Mutations in an antibody Fv directed at the UPF0102 protein BVG79_00261

The Fv covers a surface of helices, strands and loops on the UPF0102 protein BVG79_00261 from Rhodobacterales, where a hydrophobic C-terminal tail lies among charged side chains. All structures and changes in binding described here come from computation, not measurement.

Target sequence: MTNGLRNTLQGAAAEDAVLRHYQALGANLLHRRWRGAGAEIDLILQHADLTLFVEVKSAPTFDRAAFALSPAQAQRIIRAADSYMAGRLQPTRLDLALVDGQGHVRVIENAFFI

Starting Fv: VH: QVQLQQSRAELARPGASVKMSCKASGYDFTEYAIQWVKQRPGQALEWIGYILSLGDTAKNNQKFKDKATLTADKSSSTAYMQLSSLTSDDSAVYYCARLGSSKDYWGQGTTLTVSS VL: DIVLTQSPAILSVTPGDSVSLSCRASQSVSLMLHWYQQRSHESPRLLITYVVTLASGIPSRFSGNGSGTDFTLNINSVETEDFGMYFCQQTLNVPFTFGGGTKLEIK

Numbering is sequential along each chain. Binder residues are marked heavy or light, and unmarked residues belong to the target. Each mutant is compared with the parent, the best design so far.

Heavy G55A with heavy G100S is predicted to be tolerated, with little change either way. The backbone hydrogen bond from heavy G55 to D63 disappears, as does the salt bridge from heavy K74 to D63, while light Y50 gains contact with N110. Gains and losses may roughly cancel, and the parent is kept.

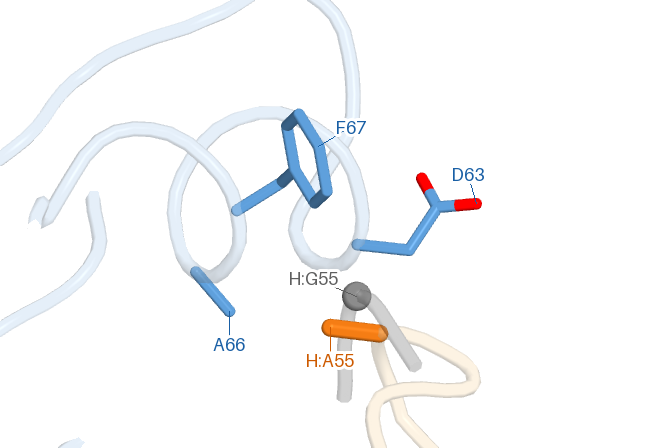
Heavy G55A near target D63, A66 and F67, with the old side chain gray, the new one orange and target residues blue. Dashes in these pictures mark polar contacts in a single prediction; a bond that most other predictions lack is treated as absent in the text.

Heavy Y32K with light T53V is strongly disfavored by the calculation. In the parent, the tyrosine grazes I108 and E109, and the threonine rests on P91. The mutant has no reliable placement on the target, so the cause cannot be traced.

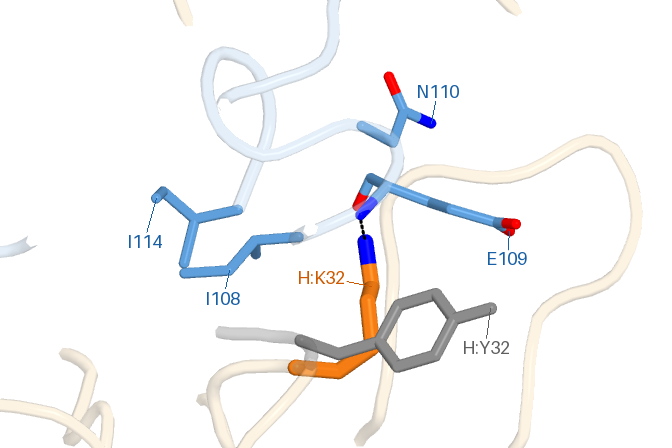
Heavy Y32K near target I108, E109, N110 and I114.

Light V94L raises computed binding and becomes the parent. Valine in this CDR-L3 position only brushes Q75, whereas the longer leucine packs against it and adds a backbone hydrogen bond. Heavy Y50 and heavy K59 gain hydrogen bonds to the backbones of A111 and L69, although heavy A33 and heavy Q35 release I114. The extra reach seems to reseat both chains.

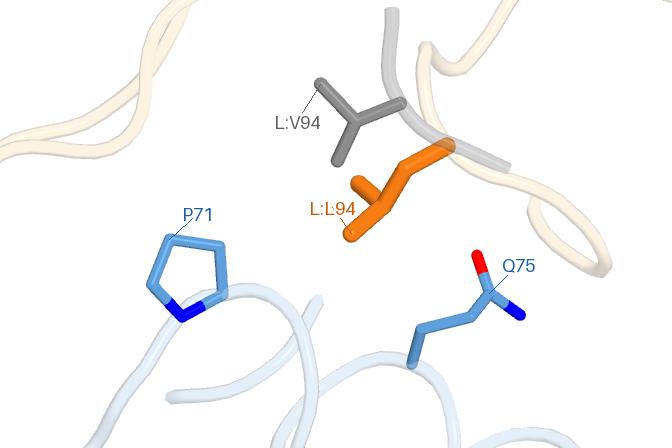
Light V94L beside target P71 and Q75.

With heavy T57I and heavy S102Q, computed binding goes down. Isoleucine packs on A66 and F67, which threonine hardly reaches, and neither residue at heavy 102 makes lasting contact. Backbone hydrogen bonds to E109, A111 and L69 are lost.

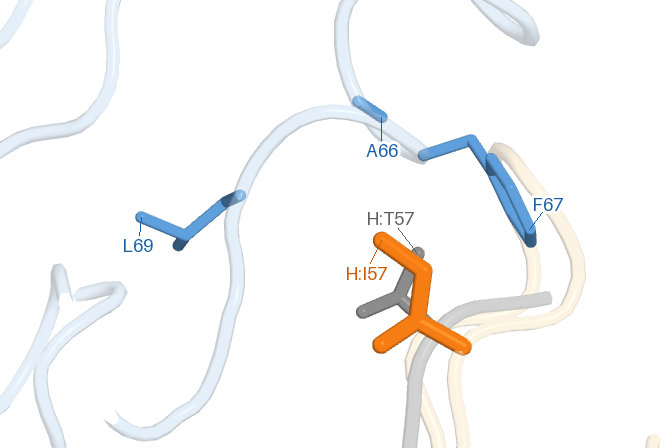
Heavy T57I near target A66, F67 and L69.

Heavy T57I alone is also predicted to be damaging. It again meets A66 and F67, but the Fv shifts, losing the bonds to E109 and A111 and the contact of heavy L54 with I108. A hydrophobic gain in CDR-H2 apparently costs more elsewhere than it returns.

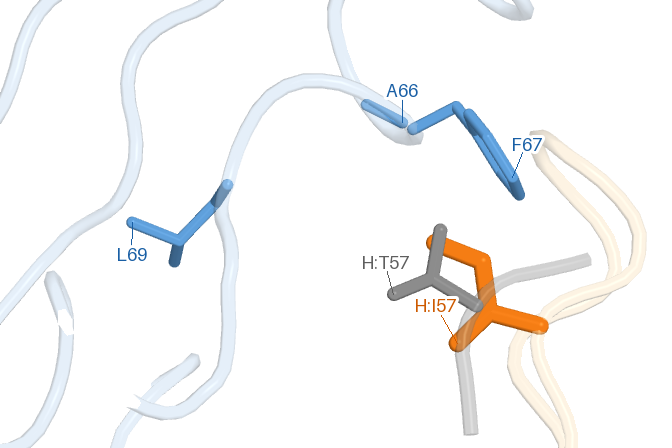
Heavy T57I with target A66, F67 and L69.

The mutant carrying light V29I and light L92F is much less likely to bind, by the model. Light 29 stays off the target. Phenylalanine lies against R79 but gives up the leucine's contact with D82 and backbone bond to Q75, and the heavy-chain bonds to A111 and L69 also break. The two mutations cannot be separated here.

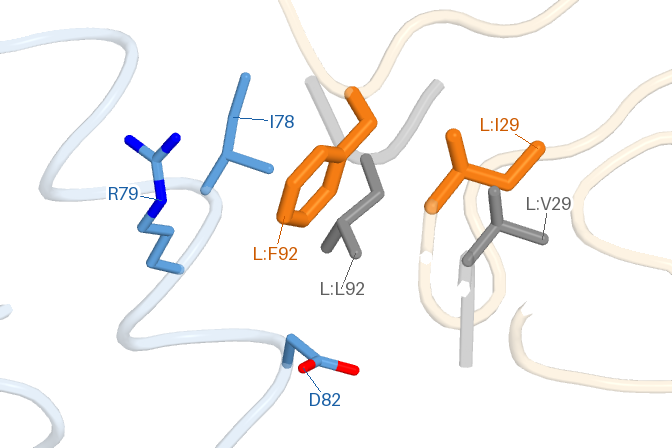
Light L92F and light V29I near target I78, R79 and D82.

Light S30A is disfavored by the calculation. Alanine still touches D82 but lacks the hydroxyl that hydrogen-bonds to it. The heavy chain exchanges its bonds to E109, A111 and L69 for contacts with F113 and I114, suggesting that the serine helps hold this parent's orientation.

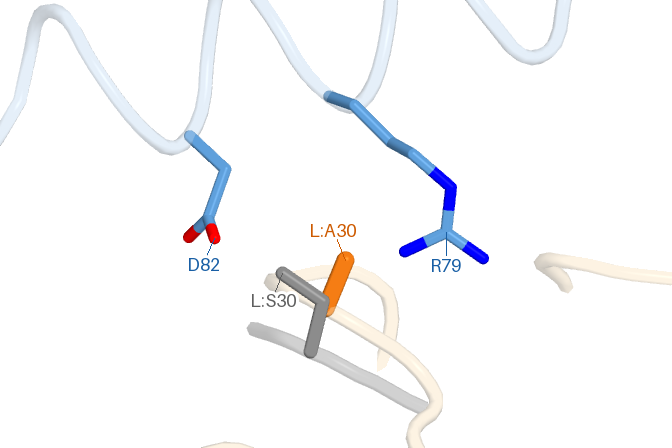
Light S30A near target R79 and D82, with the old binder laid onto the new pose.

Computed binding falls when heavy E31R, heavy T57I, light S30I and light T91S are combined. Arginine loses the backbone bond to E109 and sits near R106, where like charges may repel. Heavy I57 again covers A66 and F67, light I30 trades the D82 hydrogen bond for packing on I78, R79 and D82, and light S91 keeps F113 but loses I114. No single cause stands out.

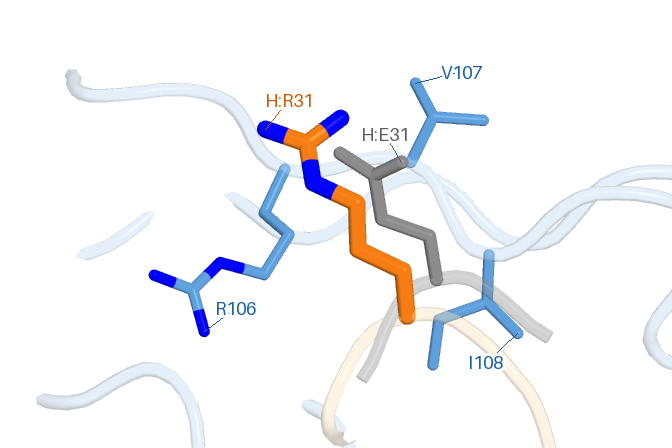
Heavy E31R near target R106, V107 and I108.

Heavy L54K with light F96Y is predicted to be severely damaging, and no dependable complex emerges. The leucine had packed on F62, R106 and I108, and the phenylalanine on I78 and F113. Adding a charge or a hydroxyl to these largely hydrophobic contacts is a plausible cause.

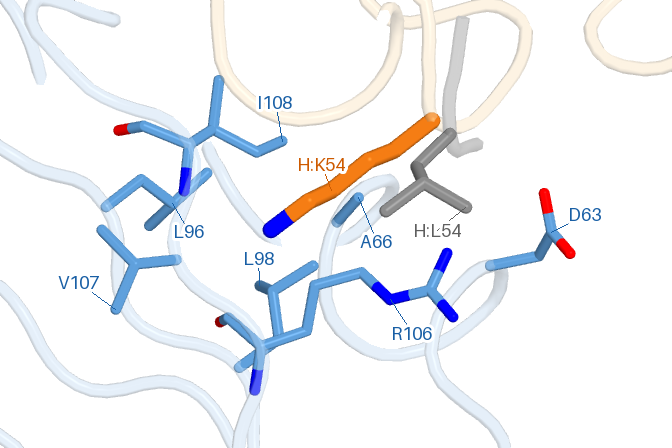
Heavy L54K near target D63, A66, R106 and I108, with the mutant laid onto the parent's pose.

Heavy G55K with heavy K59R lowers computed binding. Lysine forfeits the glycine's backbone bond to D63 and forms no salt bridge in return. Arginine preserves the bond to L69 and the contact with P71, but not that with S70. Heavy L54 also leaves F62 and I108, which may contribute.

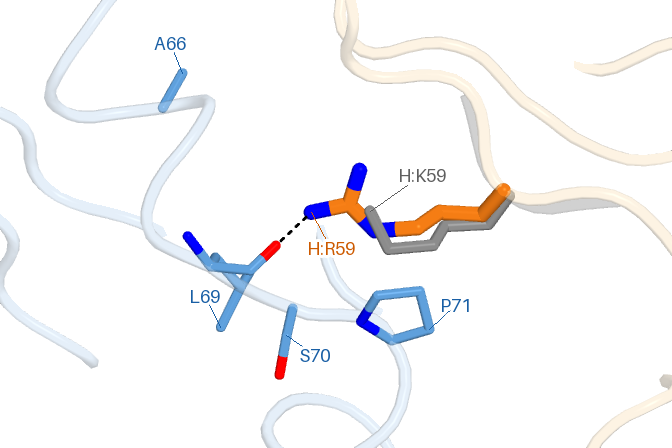
Heavy K59R near target A66, L69, S70 and P71.

The calculation heavily disfavors the combination of heavy E31L, heavy G100N, light M32L and light L94P. In the parent, these positions respectively bond to E109, skirt N110 and I114, pack on F113 and engage Q75. Proline lacks a backbone NH and might disrupt the Q75 bond, but without a credible pose this is conjecture.

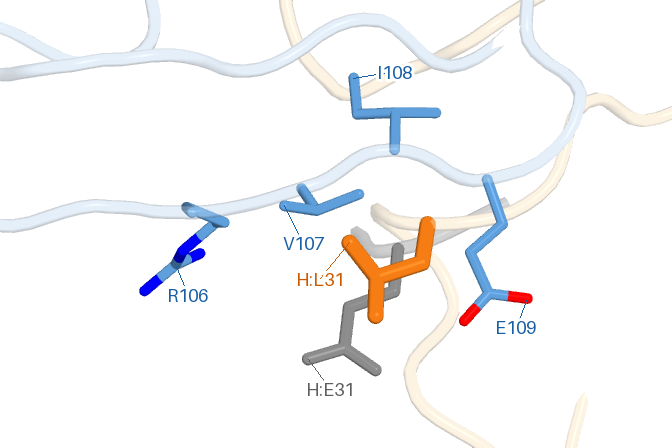
Heavy E31L near target R106, V107, I108 and E109, with the mutant laid onto the parent's pose.

Heavy Y50N, heavy G100P, light S30A and light L92F together are predicted to be advantageous, and all pass into the new parent. The Fv moves. Asparagine bonds to the backbone of F113 where tyrosine had bonded to A111, and proline packs on F113 while its backbone bonds to N110. Light A30 touches D82 without a hydrogen bond. Light F92 now retains the Q75 bond and spreads over Q75, I78 and R79. Both light mutations appeared in disfavored mutants, so their value probably depends on the pose and the accompanying changes.

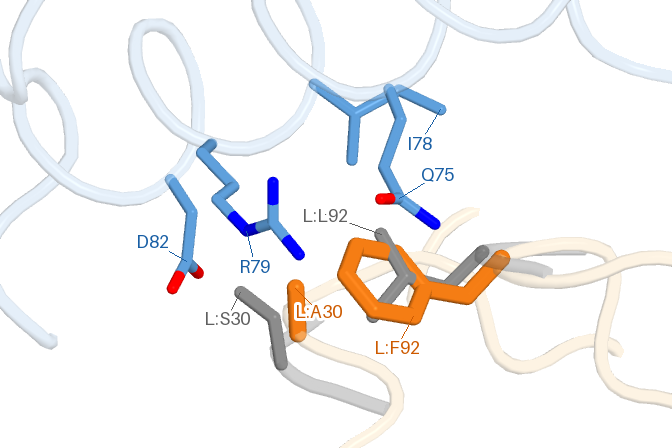
Light L92F and light S30A near target Q75, I78, R79 and D82, with the old binder laid onto the new pose.

Computed binding drops sharply with heavy E31R, heavy I34M, heavy N50Y and light V29I. Arginine, replacing a glutamate that only grazes I108, gains a salt bridge to E109 and a bond to the V107 backbone. Tyrosine packs on F113 and I114, moving the backbone bond from the former to the latter, while heavy L99 and light F96 lose I114. These contacts explain the drop poorly. Heavy M34 and light I29 stay off the target, though they could disturb loop support.

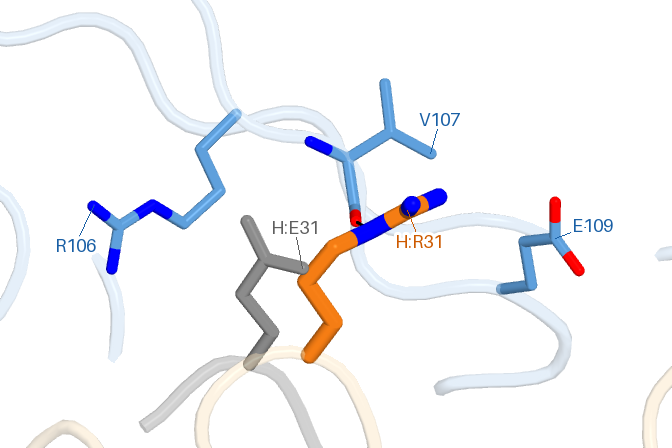
Heavy E31R near target R106, V107 and E109.

Heavy L52Y, heavy S101T, light V52I and light L94D make the Fv far less likely to bind, by the model. Tyrosine adds A66 to the I108 contact, threonine keeps the serine's contacts with E109 and N110, and isoleucine adds P91 to L89 and Q90. Aspartate, however, loses the leucine's packing on P71, and heavy G55 loses its bond to D63. A charge in place of leucine is a reasonable suspect, though it is not tested alone.

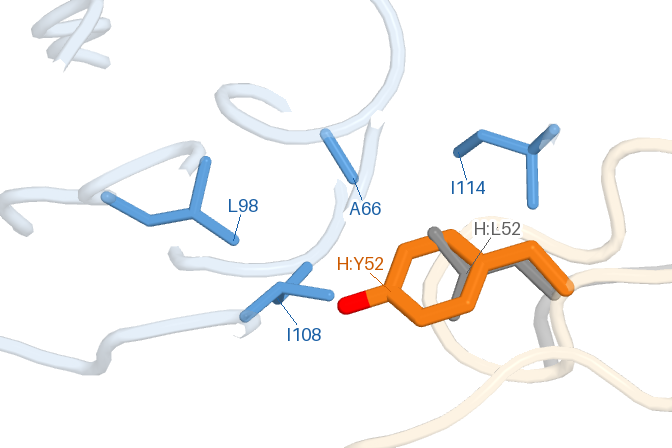
Heavy L52Y near target A66, L98, I108 and I114.

Heavy L99S with light V51I is favored by the calculation and is carried forward. Serine abandons the leucine's packing on F113 and I114, heavy S101 leaves E109, and isoleucine just reaches L89, which valine did not. The contacts do not account for the gain.

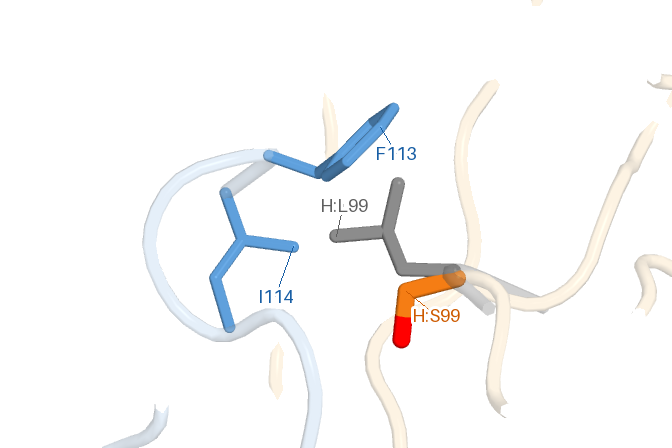
Heavy L99S near target F113 and I114.

This mutant is the best design overall, with a confidently modelled interface and predicted binding far above the start. It carries heavy Y50N, heavy L99S, heavy G100P, light S30A, light V51I, light L92F and light V94L.

Final Fv: VH: QVQLQQSRAELARPGASVKMSCKASGYDFTEYAIQWVKQRPGQALEWIGNILSLGDTAKNNQKFKDKATLTADKSSSTAYMQLSSLTSDDSAVYYCARSPSSKDYWGQGTTLTVSS VL: DIVLTQSPAILSVTPGDSVSLSCRASQSVALMLHWYQQRSHESPRLLITYIVTLASGIPSRFSGNGSGTDFTLNINSVETEDFGMYFCQQTFNLPFTFGGGTKLEIK

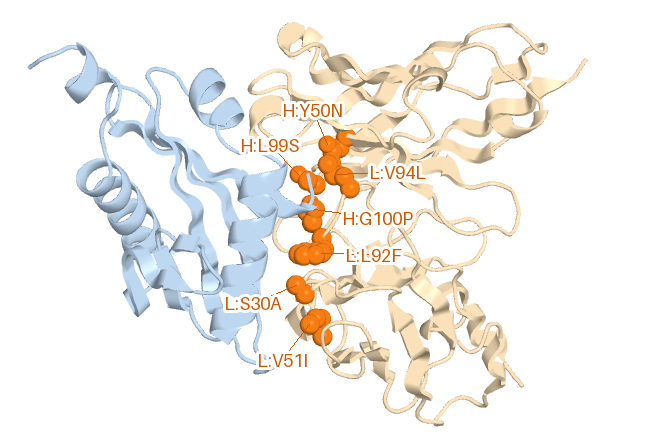
The final complex, with the target pale blue, the binder pale orange and side chains that differ from the start as orange spheres.

The predictions favor enclosing the target's F113 and I114 with mostly nonpolar side chains, here heavy A33, heavy P100, light T91 and light F96, while heavy N50 bonds to the tail's backbone. Along the face running from P71 to D82, they favor leucine at light 94, the only gain isolated by a single mutation, and, in the final pose, phenylalanine at light 92 beside alanine at light 30. The best design also keeps leucines at heavy 52 and 54 against I108 and F62, polar partners for D63 and R106, and CDR-L2 across L89 to L94. Isoleucine at heavy 57 is best avoided, as is removing the light 30 hydroxyl without other changes. Lysine at heavy 54, arginine at heavy 31, isoleucine at light 29 and proline or aspartate at light 94 are suspect, although each is seen only in combination.